# Substitutions in a minibinder against a DUF1330 protein

The target was a bacterial DUF1330 domain-containing protein.

Target sequence: MDVVNHLYPTQSRITALLADDSADRVVMLNLLKFRDKAEYPDGRASDLSGREAYNLYGTAMKAIVENNGGRVVFGGDIASTVIGEVGQLWDTCVLVEYPSAAAFATLVVSPEVLEAGVHRAAGLEGQLLLRVAQRDAILS

Starting binder: SFSLSNPEDAAAAVADFREFLPVYLKAIGKSPDISDEEEAYYFSRHLQVFHGAPVDDEKELIRVIKAN

The two are predicted to dock like this:
Amino acid sequence: MDVVNHLYPTQSRITALLADDSADRVVMLNLLKFRDKAEYPDGRASDLSGREAYNLYGTAMKAIVENNGGRVVFGGDIASTVIGEVGQLWDTCVLVEYPSAAAFATLVVSPEVLEAGVHRAAGLEGQLLLRVAQRDAILS
Amino acid sequence: SFSLSNPEDAAAAVADFREFLPVYLKAIGKSPDISDEEEAYYFSRHLQVFHGAPVDDEKELIRVIKAN
Repeated sequence: MDVVNHLYPTQSRITALLADDSADRVVMLNLLKFRDKAEYPDGRASDLSGREAYNLYGTAMKAIVENNGGRVVFGGDIASTVIGEVGQLWDTCVLVEYPSAAAFATLVVSPEVLEAGVHRAAGLEGQLLLRVAQRDAILS
Repeated sequence: SFSLSNPEDAAAAVADFREFLPVYLKAIGKSPDISDEEEAYYFSRHLQVFHGAPVDDEKELIRVIKAN
């Protein structure tokens, strides 16, 4: 199993989410790897670490998500691998719930998310973003 | 790396954008009859989302769309 982090989604994947007419809520699993030092795309000088820059985006994004019917379900730092092996461990795991797949995809392209997104671009080395279908408490 | 000043990148980006835009406008309930300025704005957002290329020069964006 190969694992490759990216910064940006493919168009076909976003298009499929936009066209999804399911009313089911969706959870997005974010596995985040930060840069050591922030690198802004516009070349602005910054003393921030990658994590510090990403946290500016994270703070703005949490508010945007909540204003658009979603919520942050969980956020935490990845401390260690217990089972399995990956070549490079992610720094942080975040679970975010959205009203629907289409609501998520619409928000990703929205002006307010893209405005905050300069800080994401500055701070993030790469990630996985996985769509998770929430099921009733099968494991509770 | 992607650059809008590279003609091959620009042509591919415009082609992808033209495929994306109708799906996006439908999803947000907007008419496909949009101005050149609106189209450039959506193209700017498309470039940022899919290529990490935050270009906000409206005149340049309009020029690139029309040239391709």

All structures and binding outcomes here were computed, and none was checked by experiment.

## 1. D16T, F20E, Y24N, A27S

Predicted affinity (D16T, F20E, Y24N, A27S): a steep decline from the running best, here the starting design. In the binder's first helix, D16 had made a backbone hydrogen bond to target Q11, while F20, Y24 and A27 had gathered around target L18. The variant could not be placed reliably, perhaps because polar side chains were poor partners for that leucine.

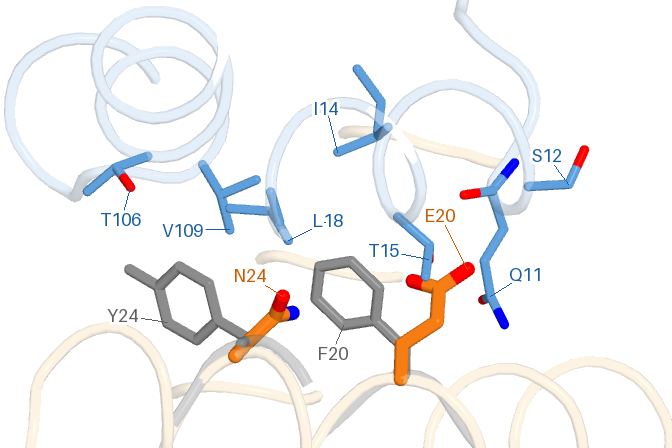
F20E and Y24N overlaid on the earlier pose near target Q11, L18 and V109, with old side chains gray, new ones orange and target residues blue. Throughout, dashed lines are the polar contacts of just the one model drawn; the text goes by what most predictions agree on, which may be fewer bonds.

## 2. F20W, A27N, A53K, A67N

Given F20W, A27N, A53K and A67N, the binder was expected to bind better, and this variant became the running best. Binder W20 kept target Q11 and traded L18 for V109. Binder N27 stayed against target L18 and added a hydrogen bond to its backbone, something alanine's methyl group cannot do. Binder K53 and N67 made no lasting contact, and no single substitution could be credited.

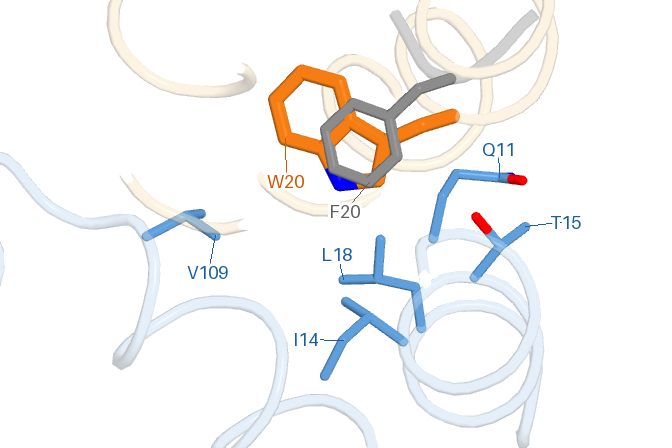
F20W beside target Q11, L18 and V109.

## 3. E19T, N27M, I28H, R45I

Scoring E19T, N27M, I28H and R45I predicted poorer binding, so they were dropped. Binder R45, in the second helix, had hydrogen-bonded to the backbone of target V109 and rested on P111 and L114; isoleucine kept only L114. Binder M27 also gave up the bond to target L18's backbone, and H28 merely grazed target V109. A new hydrogen bond from binder T19 to target Q11 apparently did not compensate.

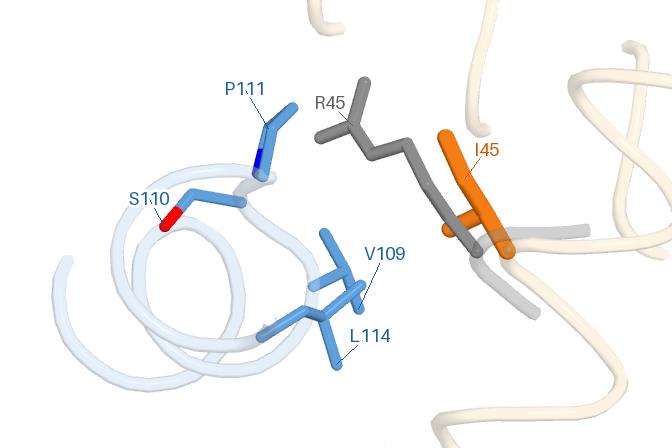
R45I beside target V109, P111 and L114.

## 4. D16I, Y24K, N27H, Q48R

With the running best as the baseline, D16I, Y24K, N27H and Q48R sharply lowered predicted affinity. Binder Y24 had covered target L18, T106 and V109, while binder N27 and Q48 had hydrogen-bonded to the target backbone at L18 and L114. No dependable complex emerged, possibly because positive charges were costly beside such nonpolar surfaces.

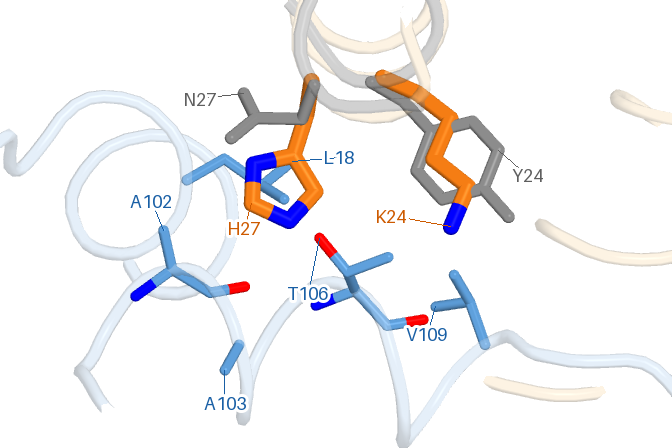
Y24K and N27H overlaid on the earlier pose near target L18, T106 and V109.

## 5. R45F

Set against the running best, the R45F variant was far inferior in modelled binding. Phenylalanine still lay against target P111 and L114, but the hydrogen bond to V109's backbone was gone. Arginine offers both a hydrocarbon stalk and a charged, hydrogen-donating tip, and this lone substitution suggested that the tip mattered.

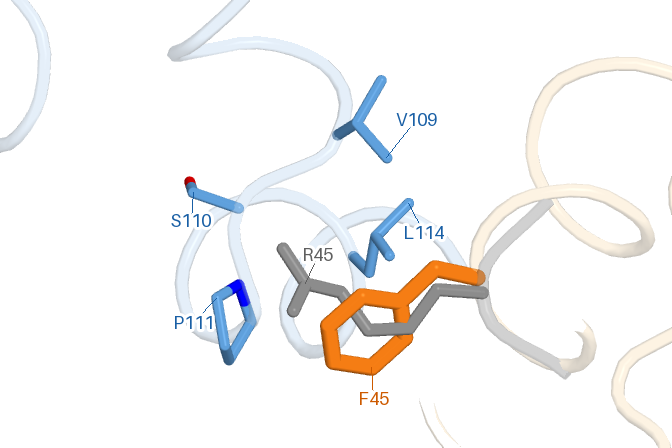
R45F beside target V109, P111 and L114.

## 6. W20Y, V49Y, H51Y, G52W

Predicted affinity (W20Y, V49Y, H51Y, G52W): a large decline from the running best. Binder Y49 added target P9 and V108, and binder W52 settled against target Y8, while binder Y51 had no stable partner. However, binder Y20 exchanged target V109 for L18, and binder Q48 lost its backbone bond to target L114. The added aromatic bulk may have disturbed more useful interactions.

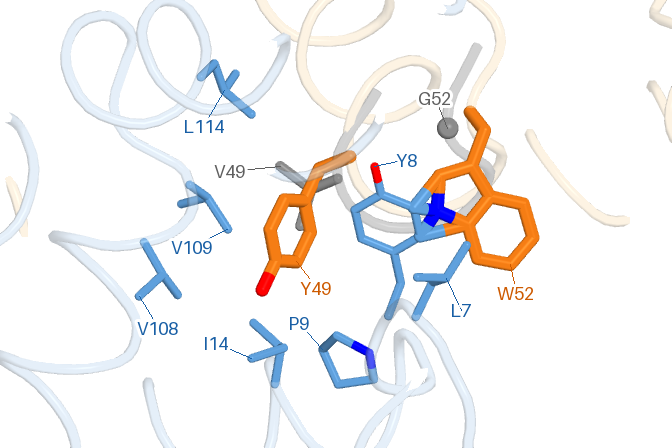
V49Y and G52W beside target Y8, P9, V108 and V109.

## 7. K53E

Given K53E, the binder was expected to bind about as well as before, and K53 stayed. Neither side chain at this loop position engaged the target consistently, which probably explained why reversing the charge mattered so little.

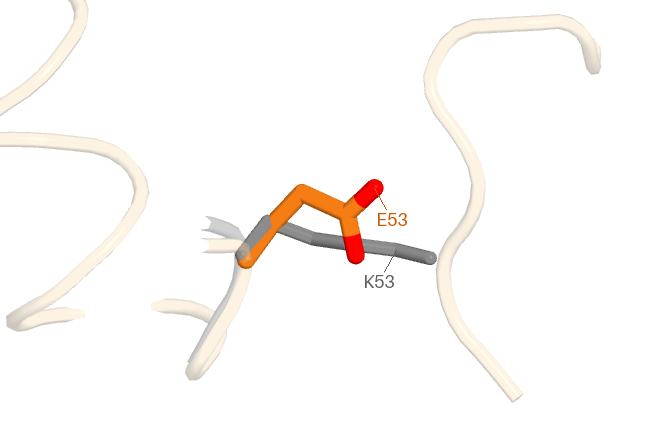
K53E, with no target residue near enough to draw.

## 8. F50N

Scoring F50N predicted much poorer binding. The binder's phenylalanine had spanned target P9, T10, Q11 and I14, whereas asparagine reached only Q11. A small polar amide seemed unable to replace a broad ring against the nonpolar proline and isoleucine.

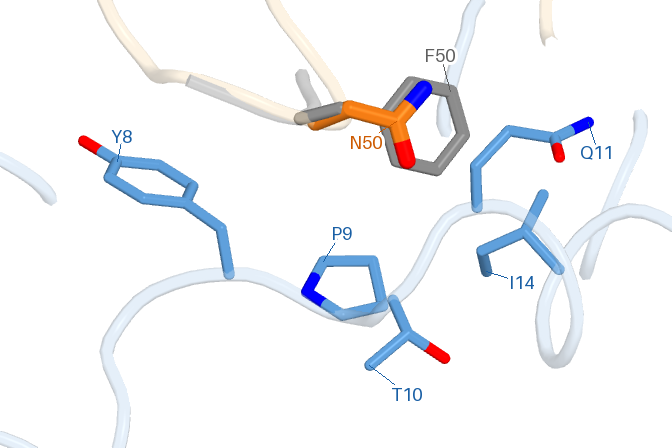
F50N beside target P9, T10, Q11 and I14.

## 9. W20F

Relative to the running best, W20F kept predicted affinity near baseline, so W20 remained. Phenylalanine held target Q11 and V109, as tryptophan had, and also reached L18. This reversal suggested that variant 2 owed its gain to something besides tryptophan, plausibly binder N27, although A27N was never tested alone.

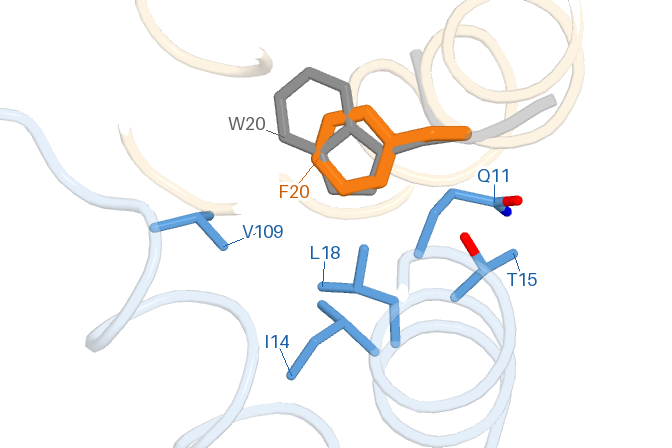
W20F beside target Q11, L18 and V109.

## 10. V49L

Set against the running best, the V49L variant was superior in modelled binding and took its place. Valine had touched target V109 and L114. Leucine kept V109, released L114 and gained P9 and V108, while binder W20 picked up target L18. The extra carbon probably let the side chain fill this hydrophobic patch more snugly.

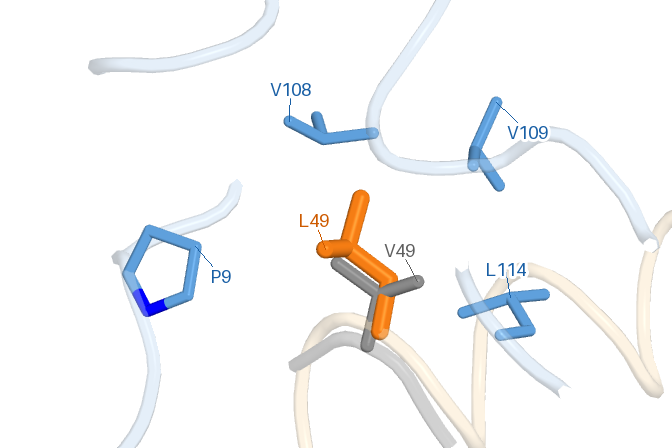
V49L beside target P9, V108, V109 and L114.

## 11. V23F, N27I, R45V, F50V

Predicted affinity (V23F, N27I, R45V, F50V): a severe decline from the running best. No trustworthy placement was found, so the new contacts were unknown. The substitutions removed two side chains that had bonded to the target backbone, plus the ring over target P9 and I14, and hydrophobicity alone seemed an inadequate replacement.

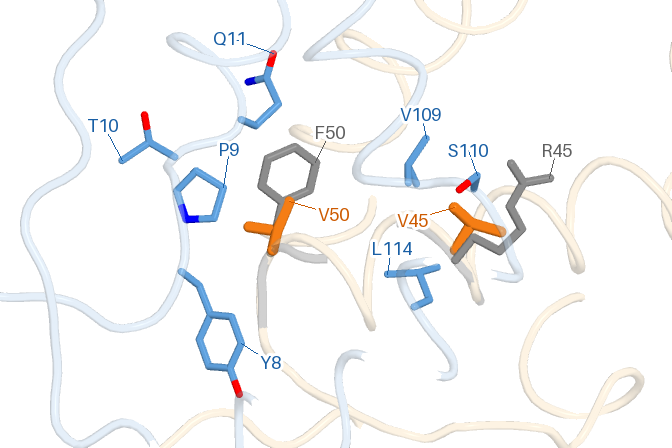
F50V and R45V overlaid on the earlier pose near target P9, Q11, V109 and L114.

## 12. W20Y

Given W20Y, the binder was expected to bind far worse. Tyrosine kept target Q11 and L18 but lost V109. Elsewhere, binder D16 lost its hydrogen bond to target Q11, and binder Y24 and L49 parted from target T106 and P9, respectively. Since phenylalanine had been tolerated, the likely culprit was tyrosine's hydroxyl, which is costly to bury without a partner. It may also have hurt variant 6.

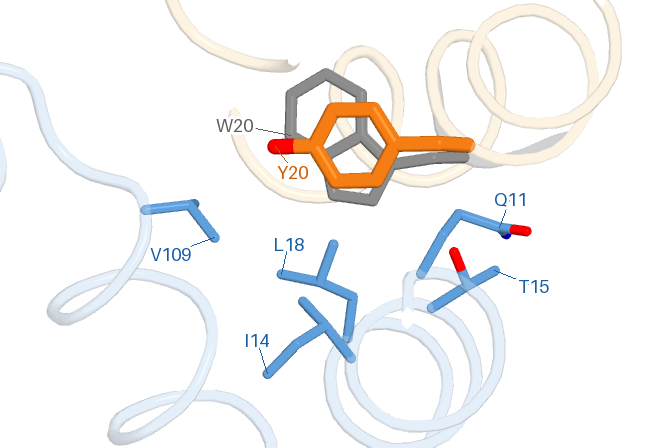
W20Y beside target Q11, L18 and V109.

## 13. V23A, H46F, P54I, E60Y

Scoring V23A, H46F, P54I and E60Y predicted better binding, and all four were carried forward. Binder F46 lay against target Q11, which histidine had only brushed. Binder A23 kept target L18 but gave up T15 and A19, while binder W20 and Y24 both left L18. Binder I54 skimmed target P41 and V118, and binder Y60 had no regular contact. The new ring may have outweighed the losses, but its effect was not isolated.

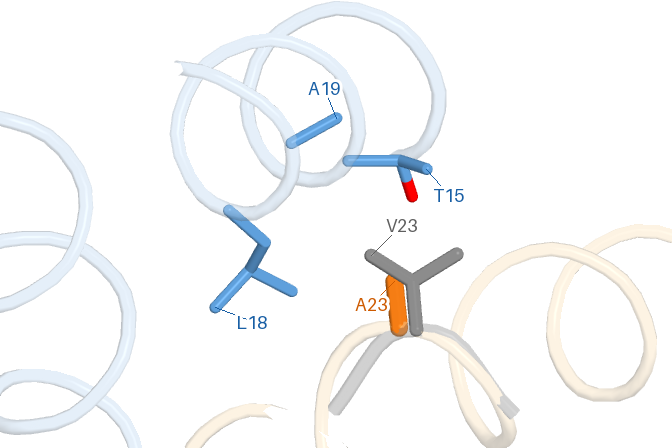
V23A beside target T15, L18 and A19.

## 14. Y24S, Q48E, L49I, F50I

With the running best as the baseline, Y24S, Q48E, L49I and F50I greatly lowered computed affinity. The binder adopted another pose, in which none of these residues held onto the target. Losing two rings and the hydrogen-donating amide of binder Q48 plausibly loosened both helices at once.

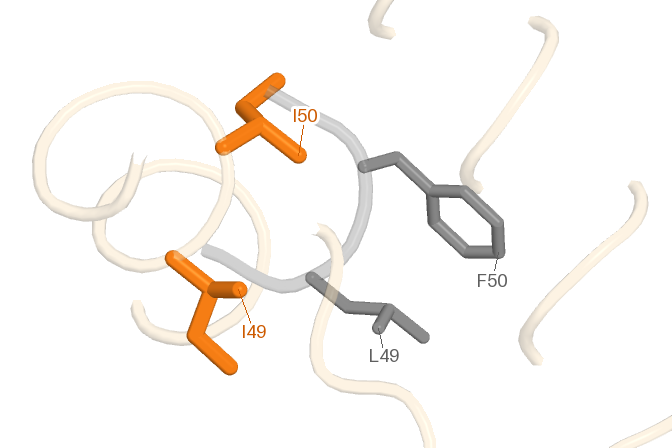
F50I and L49I, with the old binder overlaid on the new pose and no target residue near enough to draw.

## 15. N27V, Q48Y, H51W, G52F

Compared with the running best, the variant carrying N27V, Q48Y, H51W and G52F was far inferior in predicted binding. Its position on the target was uncertain. It lacked the amides that had bonded to the backbone of target L18 and L114, and the new rings may have crowded target Y8.

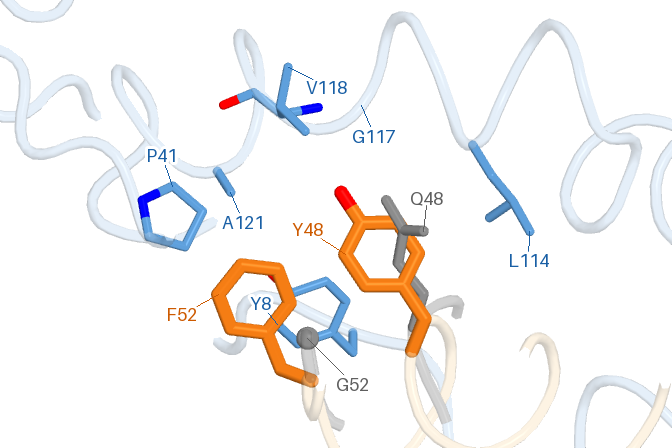
Q48Y and G52F near target Y8, L114 and V118.

## 16. D16S, I28A, L49F, F50H

Predicted affinity (D16S, I28A, L49F, F50H): a steep decline from the running best. Binder S16 lacked the hydrogen bond to target Q11, and binder A28 stayed marginal. Yet binder F49 added target I14 and L114, while binder H50 lost target T10 but bonded to P9's backbone. The contacts did not readily explain so large a drop.

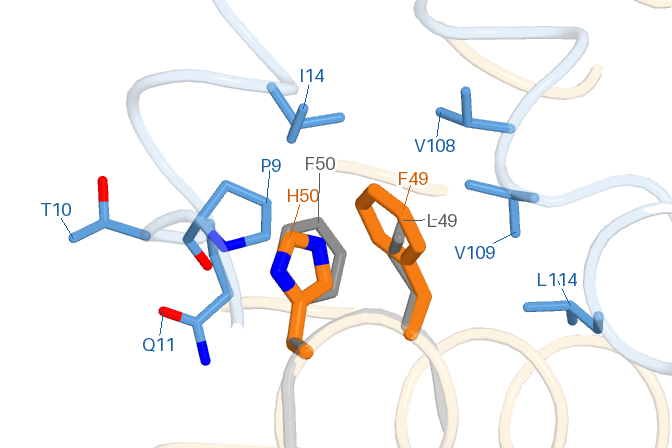
L49F and F50H beside target P9, Q11, I14 and V109.

## What the target wants

The best design was variant 13, with far better predicted binding than the start. It combined F20W, A27N, A53K and A67N with V49L, then V23A, H46F, P54I and E60Y.

Final binder: SFSLSNPEDAAAAVADFREWLPAYLKNIGKSPDISDEEEAYYFSRFLQLFHGKIVDDEKYLIRVIKNN

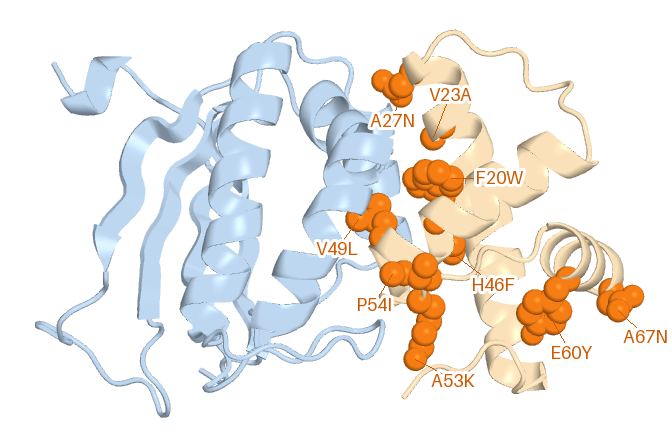
The final complex, with the target pale blue, the binder pale orange and side chains changed from the start as orange spheres.

The clearest lessons came from single substitutions. The predictions favored tryptophan or phenylalanine at binder position 20, against target Q11 and V109, and arginine at 45, bonding to the target backbone at V109. They also favored leucine at binder position 49, over target P9, V108 and V109, and phenylalanine at 50, across target P9, T10, Q11 and I14. Binder position 53 accepted either charge.

Grouped substitutions gave weaker support for binder Y24 and F46 as packing rings, and for binder D16, N27 and Q48 as hydrogen-bond partners. Overall, the predictions favored well-fitted nonpolar side chains alongside polar ones that reached the target backbone. They argued against tyrosine at binder position 20, a purely hydrophobic residue at 45 and a small polar one at 50.